Antibody variants against a CRISPR ring nuclease domain protein

The target is CRISPR system ring nuclease SSO2081-like domain-containing protein.

Target sequence: MPGILNPVTAACDQGYVPDEIWVLSNPGVAEYVAKATDRFEVIVDAYGGDADVSVHDLDDETDFPDIIEFYRSTIEAARETGDTIAVDVTPGRKFMSAIAFQAGFKFDADHVFYFHRKAGGYYGQFYAEIPRTATDLIDFKEVL

Starting antibody Fv, numbered sequentially along each chain: VH: QITLKESGPTLVKPTQTLTLTCTVSGFSLARKKVHWIRQPPGKALEWLGVITTAGFTKYNAAFMSRLTITKDNSKNQVVLTMNNMDPVDTATYYCARRGSGTKALAYWGQGTLVTVSS VL: DIQMTQSPSSLSASVGDRVTITCKASQDFSNSVAWYQQKPGKAPKLLIYDVSTRQTGVPDRFSGSGYGTDFTFTISSLQPEDIATYFCQQDFLGRFTFGQGTKLEIK

A model of the two together, with the target as the first chain:
């Protein structure tokens, strides 16, 4: 649970409070995703926002056309309304993170975030339980 | 003020296609999803589906073979299309939107009764 | 396949009584349970969301609780204006499921 929640919490703590969160869900993790999306609204509310959370369900985790279309259509819809756009590459398998990273640059998201823990002893802990000196929310759009 | 209003035919013959329009005001379809729900007379609420800001849809499995939800953001309209109507589809049809800080439906249209009969 | 089993289907109670309505989810997928009040000829009105949070403007006599698959809606002291049908609802990944409803009457 912390692995999907911590990037959102860290972004909010830096002032990037989303109005809309899109989640890509793989087969077999639907219960985990459902519980995590409940928590997103609570987290954003705690930072003074009001987020609308949407989930896109994949039939197959390797349906690459569907994955790319998810990023293209969600980023383009957000751009049409003038929204600030962030892609989080922290959760998921290596190939999903690679696609998310590439999609963030290809479709010109404003941010491409990765939540970095400086020590392995904090794995499985919520953001509030981790010292700020032990975390870093990396924005690849700023460092690359 | 946030409002939703359903419009369309009140009488449909069996086998015909129903088309209902939800017209929204006080918010943008580019920023909020819209749900469709129906209620047969004297019976429970039935969730039909949702259209998201990016145009993705989810449907109740019981209806997905004959149900389509579309939208036009510039017209503030969400359109429900249901094929092959049957008398058991007689119901009040609602469009609705979630409230602030919740996934629950705080904003409902007044509903429109659609009767399916010969 | 998510179902919400609501009980009882109907209920008669006196003004001032404590009223309890239950919903059981077929699976423990989410804590996003809501309760709605519907008066005849009207659209449903949201009372409770996220299991226990009252919607703005909802009187204190209405409350919700629950965990896992078992959820309870309570009216602490029934009022004449509370005559309505009550529905529970669960959200699972953007798909909603309603309970079959409880018709509440005053005796």

All structures and binding changes here are computed predictions, not measurements.

1. Is predicted binding gained or reduced with heavy-chain R31->W + K32->Y? Greatly reduced, so the starting design remains the current lead. Heavy-chain R31 and K32 form salt bridges with target D83 and D50, respectively, whereas the variant cannot be placed reliably on the target. Neutral aromatic rings cannot replace those charge pairs, which may explain the loss.

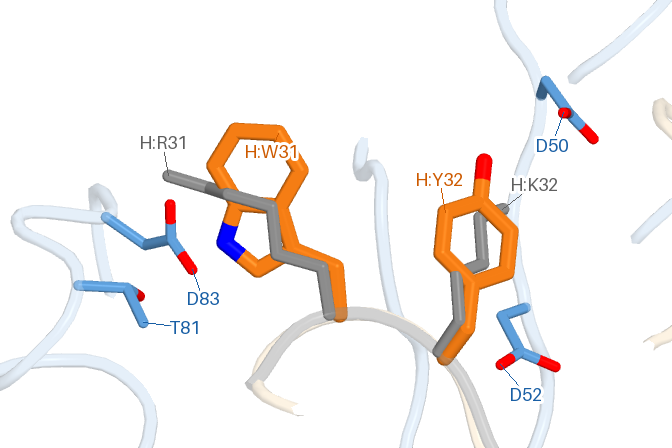
Heavy-chain R31->W + K32->Y overlaid on the earlier pose, with old side chains gray, new ones orange, and target D50, D52, T81 and D83 blue. Throughout, dashed lines are the polar contacts of just the one model drawn; the description keeps to bonds found in a majority of the models.

2. True or false: heavy-chain K58->F + light-chain F29->W + F92->D weakens predicted binding? True, by a wide margin, and no dependable binding position emerges. In the current lead, heavy-chain K58 pairs with target D57 and hydrogen-bonds to the backbone of target V55. Light-chain F29 rests against target E31, and light-chain F92 against target A30 and A34. Losing the lysine's charge or putting an acid on that nonpolar patch could each be costly.

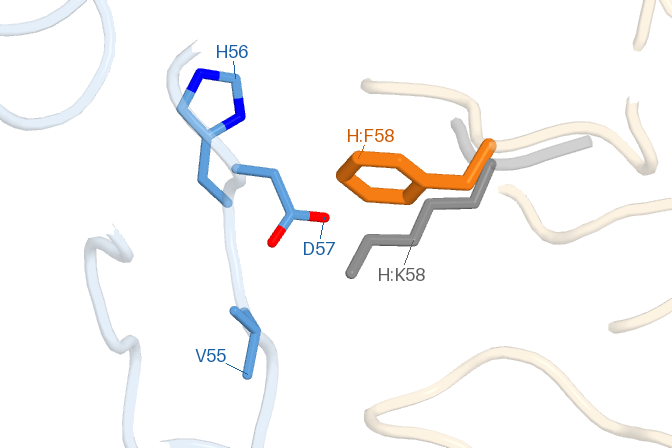
Heavy-chain K58->F overlaid on the earlier pose, with target V55, H56 and D57.

3. Can the heavy-chain R31->T variant out-bind the current lead in the prediction? No, it falls far short. This mutation alone leaves the antibody's placement uncertain. Threonine is short and neutral, which suggests that the arginine's reach and its salt bridge to target D83 matter.

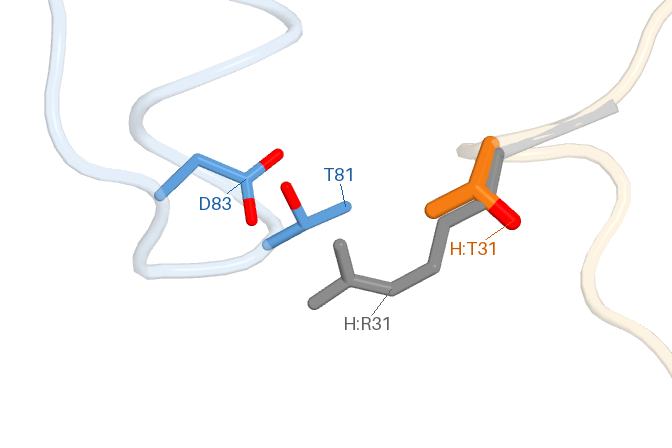
Heavy-chain R31->T overlaid on the earlier pose, with target T81 and D83.

4. Does light-chain S30->A weaken or strengthen the modelled grip? Neither; it is essentially unchanged, and the serine stays. Its hydrogen bond to target D38 gives way to alanine packing against target K35, while light-chain D28 loses its salt bridge to that lysine. Either the new packing compensates or those polar contacts contribute little.

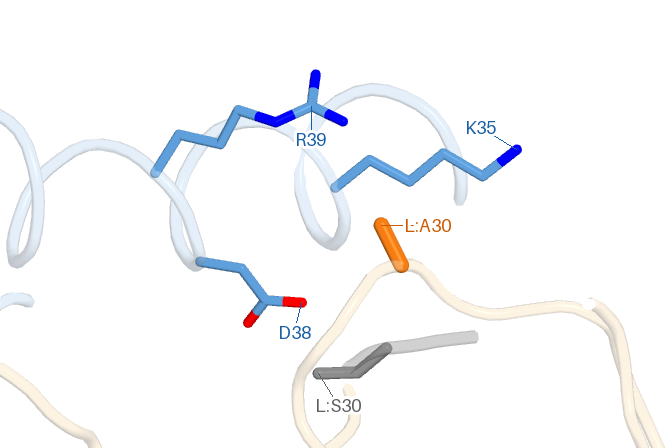
Light-chain S30->A with target K35, D38 and R39.

5. Is computed binding gained or reduced with heavy-chain R31->S + light-chain F29->Y + S30->N? Sharply reduced, with no trustworthy structure from which to read new contacts. The original residues meet target D83, E31 and D38, respectively. Given round 3, removing the arginine could be enough to explain the drop, so little can be concluded about the light-chain mutations.

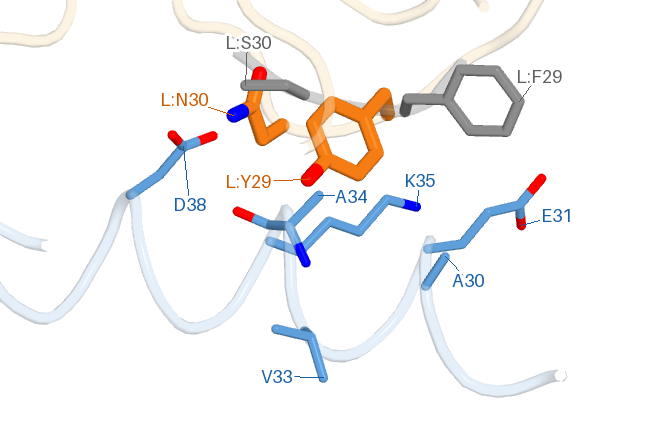
Light-chain F29->Y + S30->N overlaid on the earlier pose, with target E31, A34, K35 and D38.

6. True or false: heavy-chain K33->R + F56->Y + light-chain F92->D lowers predicted affinity? True, it becomes much weaker, and the complex is poorly defined. Heavy-chain K33 normally pairs with target D52 and hydrogen-bonds to target S54 and the V53 backbone, while heavy-chain F56 lies against target W22, H56 and S73. As in round 2, an aspartate facing the target's alanines is a suspect, but it is not tested alone.

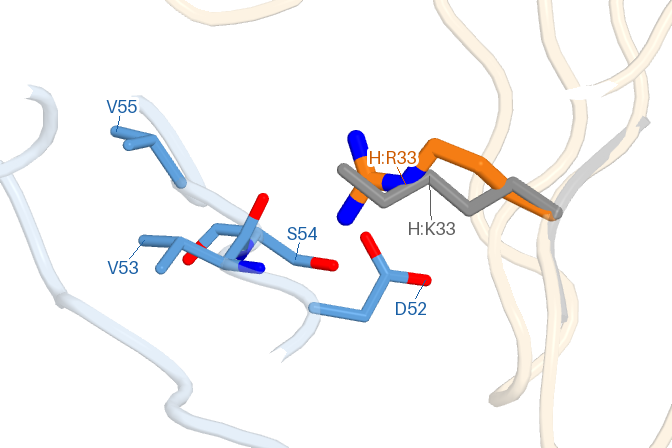
Heavy-chain K33->R overlaid on the earlier pose, with target D52, V53, S54 and V55.

7. Is the heavy-chain A30->R variant predicted to out-bind the current lead? Yes, and it takes over that role. In CDR-H1, the alanine only grazes target T81, whereas the arginine packs against it. Its length and positive charge probably suit this acidic neighborhood. The gain comes even though heavy-chain K103 loses its packing against target T37, its salt bridge to target D38 and its backbone hydrogen bond to target E41.

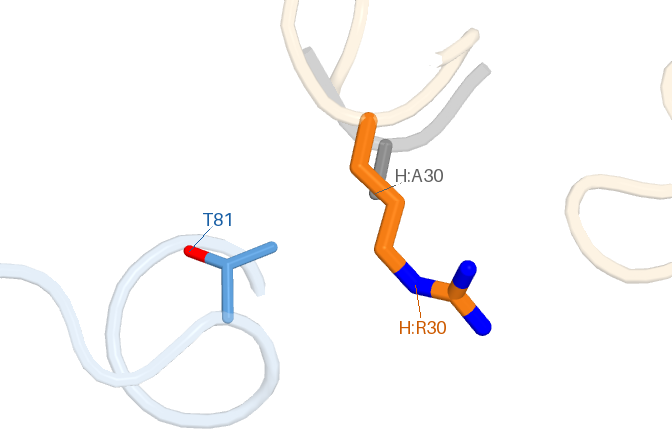
Heavy-chain A30->R with target T81.

8. Does heavy-chain T53->V + light-chain S32->F + L93->Y weaken or strengthen the predicted grip? It weakens it severely, leaving the binding position in doubt. In the current lead, heavy-chain T53 hydrogen-bonds to target E20, light-chain S32 brushes target D38, and light-chain L93 nestles among target A30, V33, A34 and V55. Valine lacks the hydroxyl for that bond, and the larger rings may crowd the target helix, but these effects cannot be separated.

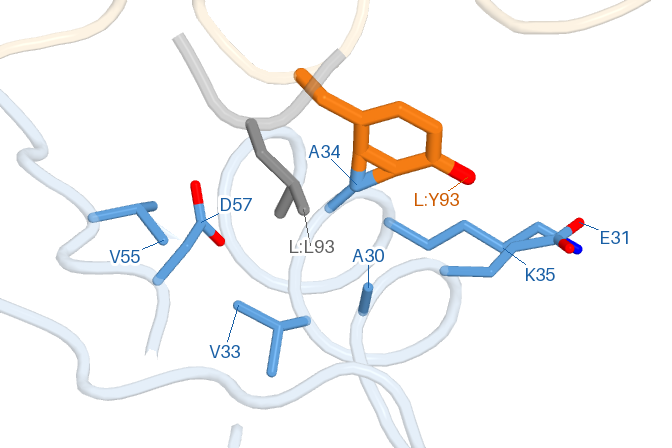
Light-chain L93->Y with target A30, V33, A34 and V55.

9. Is modelled binding gained or reduced with heavy-chain R98->K + S100->D + light-chain R95->Y? Neither; it is about the same, and the current lead stays. Heavy-chain R98 in CDR-H3 forms salt bridges with target D50 and D52, while the lysine finds no lasting partner. Heavy-chain position 100 only skims target D50 either way. Light-chain position 95 trades a salt bridge with target D57 for a hydrogen bond. Elsewhere, heavy-chain R31 loses a salt bridge to target D19, but light-chain D91 no longer sits near the like-charged target D38, which may offset the losses.

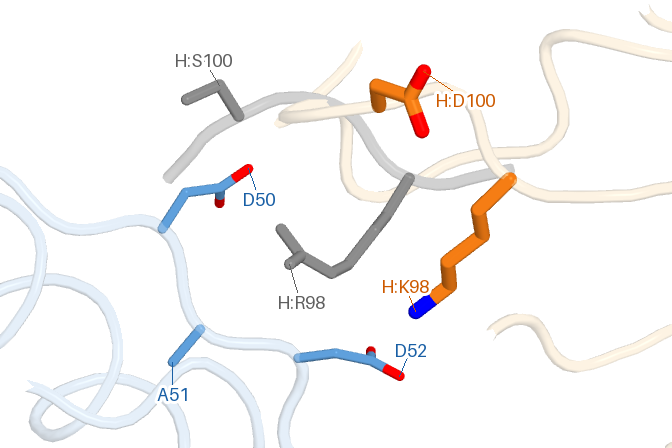
Heavy-chain R98->K + S100->D with target D50, A51 and D52.

10. True or false: heavy-chain R31->H + T53->Y + light-chain D28->R makes for a weaker predicted binder? True, far weaker, with no reliable fit to the target. Heavy-chain R31 pairs with target D19 and D83 in the current lead, heavy-chain T53 hydrogen-bonds to target E20, and light-chain D28 pairs with target K35. Losing the arginine is again a likely cause, and a positive charge facing the target lysine could add to it.

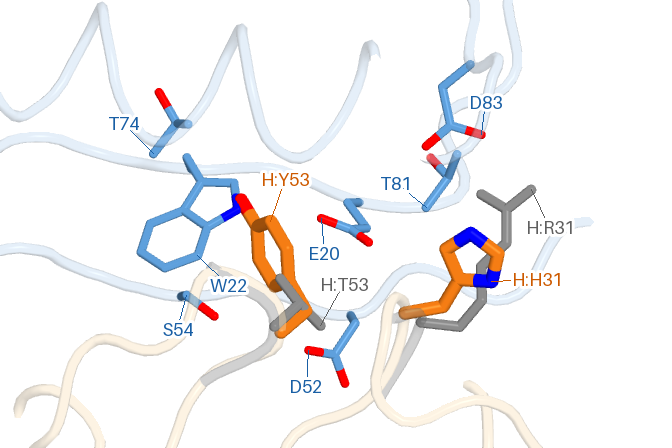
Heavy-chain R31->H + T53->Y overlaid on the earlier pose, with target E20, W22, T81 and D83.

11. Can heavy-chain K33->S + K58->V + light-chain S32->K beat the current lead's computed binding? No, it falls well behind, and its contacts are too uncertain to read. The heavy-chain lysines hydrogen-bond along the target strand at V53, S54 and V55, and heavy-chain K58 also pairs with target D57. Short, neutral replacements probably cannot do the same. Any attraction between the new light-chain lysine and target D38 fails to rescue the combination.

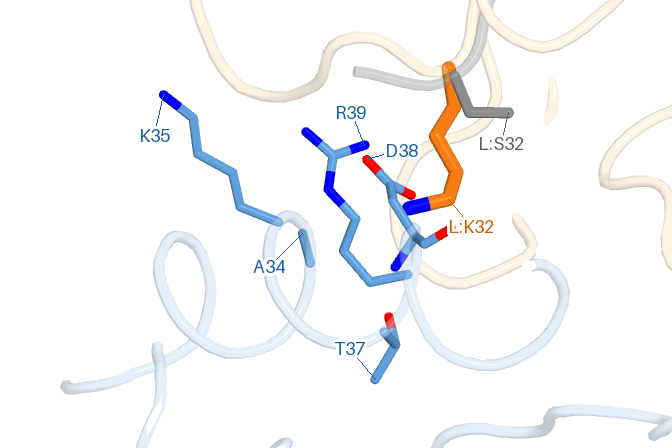
Light-chain S32->K overlaid on the earlier pose, with target K35, T37, D38 and R39.

12. Does heavy-chain K33->H + S100->R weaken or strengthen the modelled grip? It strengthens it, and this variant becomes the current lead. The histidine gives up the lysine's contacts with target D52 and V53, keeps a hydrogen bond to target S54 and sets its ring against target W22. Where serine scarcely reaches target D50, arginine forms salt bridges with it and target D19. Heavy-chain R31 exchanges target D19 for contacts with target T81, heavy-chain K32 gains a salt bridge to target D52, and heavy-chain R98 loses its link to target D50. Either ring packing or added charge could lie behind the gain.

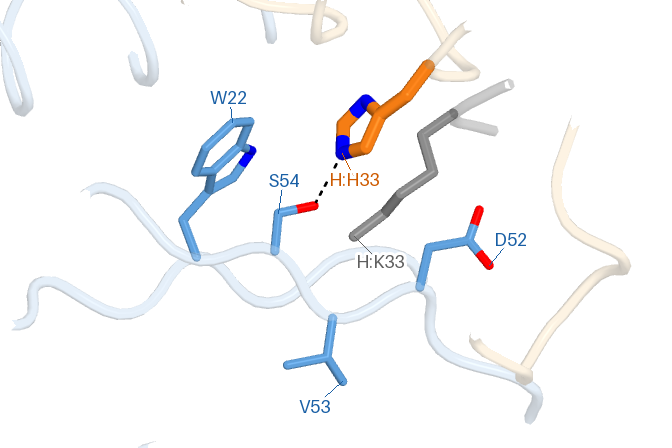
Heavy-chain K33->H with target W22, D52, V53 and S54.

13. Is predicted binding gained or reduced with heavy-chain R31->S + G101->T? Heavily reduced, and the antibody has no well-defined placement. The arginine engages target T81 and D83, while the glycine's backbone hydrogen-bonds to target D52. A branched threonine might distort CDR-H3, but the missing arginine could account for the result by itself.

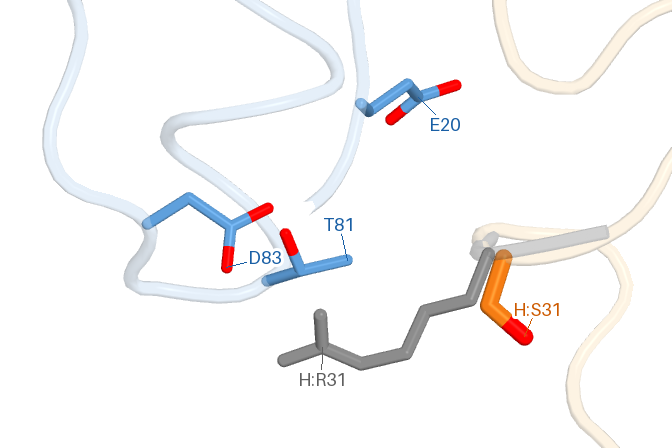
Heavy-chain R31->S with target E20, T81 and D83.

14. True or false: heavy-chain R100->S + K103->R + light-chain F29->Y weakens computed binding? False; it barely shifts, and the current lead is kept. The serine gives up the salt bridges to target D19 and D50. Heavy-chain R103 preserves the lysine's pairing with target D38 and E41, though it leans on target T37 instead of hydrogen-bonding to it. Light-chain Y29 rests on target E31 as the phenylalanine does. The tie suggests that the charge pairs of heavy-chain R100 are dispensable, unless the other mutations compensate.

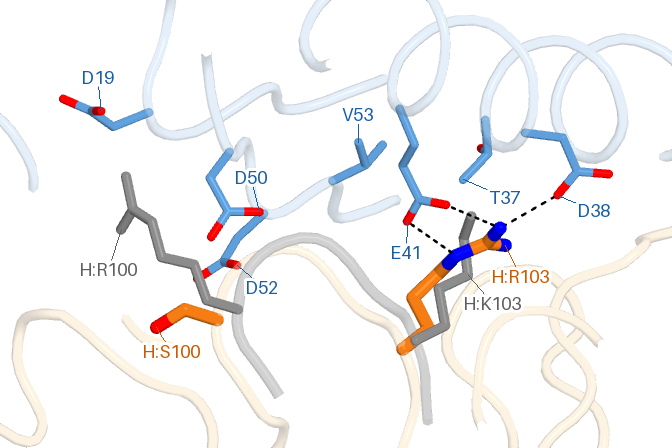
Heavy-chain R100->S + K103->R with target D19, T37, D38, E41 and D50.

15. Can heavy-chain G99->L + R100->S + light-chain D50->G out-bind the current lead in the prediction? Yes, it can, and these mutations are kept. Heavy-chain position 99 makes only glancing contact with target D52 before and after, and the serine again forfeits the salt bridges to target D19 and D50, so those contacts do not explain the gain. In CDR-L2, glycine removes an acid that sits close to target E41. Relief of that repulsion is a plausible reason, though no variant isolates it.

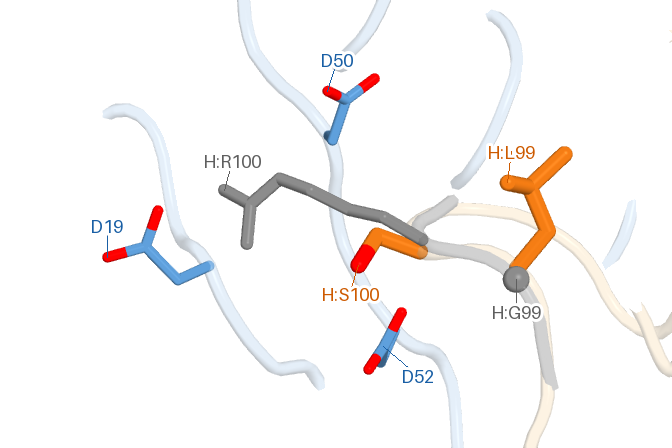
Heavy-chain G99->L + R100->S with target D19, D50 and D52.

The round 15 variant is the best overall, with a confidently modelled interface and far better predicted binding than the start. It carries heavy-chain A30->R + K33->H + G99->L + light-chain D50->G, with heavy-chain position 100 back at its starting serine.

Final sequence: VH: QITLKESGPTLVKPTQTLTLTCTVSGFSLRRKHVHWIRQPPGKALEWLGVITTAGFTKYNAAFMSRLTITKDNSKNQVVLTMNNMDPVDTATYYCARRLSGTKALAYWGQGTLVTVSS VL: DIQMTQSPSSLSASVGDRVTITCKASQDFSNSVAWYQQKPGKAPKLLIYGVSTRQTGVPDRFSGSGYGTDFTFTISSLQPEDIATYFCQQDFLGRFTFGQGTKLEIK

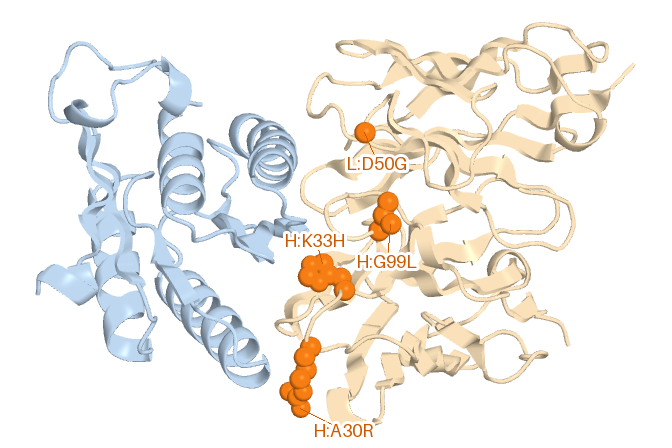
The whole final complex, with the target pale blue, the antibody pale orange and side chains that differ from the start as orange spheres.

Against this largely acidic surface, the predictions favor long, positive side chains in CDR-H1. The clearest cases, each tested alone, are heavy-chain R31, which meets target T81 and D83, and heavy-chain R30, which ends up against target T81 and paired with target E80. The best design also keeps heavy-chain K58 opposite target D57 and heavy-chain K103 opposite target D38 and E41, where arginine appears acceptable too. Salt bridges from heavy-chain positions 98 and 100 seem less important.

The favored design also covers the target's nonpolar patches. Heavy-chain H33 and F56 bring rings to target W22, alongside the smaller heavy-chain T52 and A54. Light-chain F92 and L93 supply hydrophobic contact around target A34, and the hydroxyl of heavy-chain T53 meets target E20.

Above all, the predictions argue against replacing heavy-chain R31. On the weaker evidence of combined mutations, they also discourage acids at light-chain positions 50 and 92, bulkier residues at light-chain positions 32 and 93, and replacing heavy-chain T53 or K58.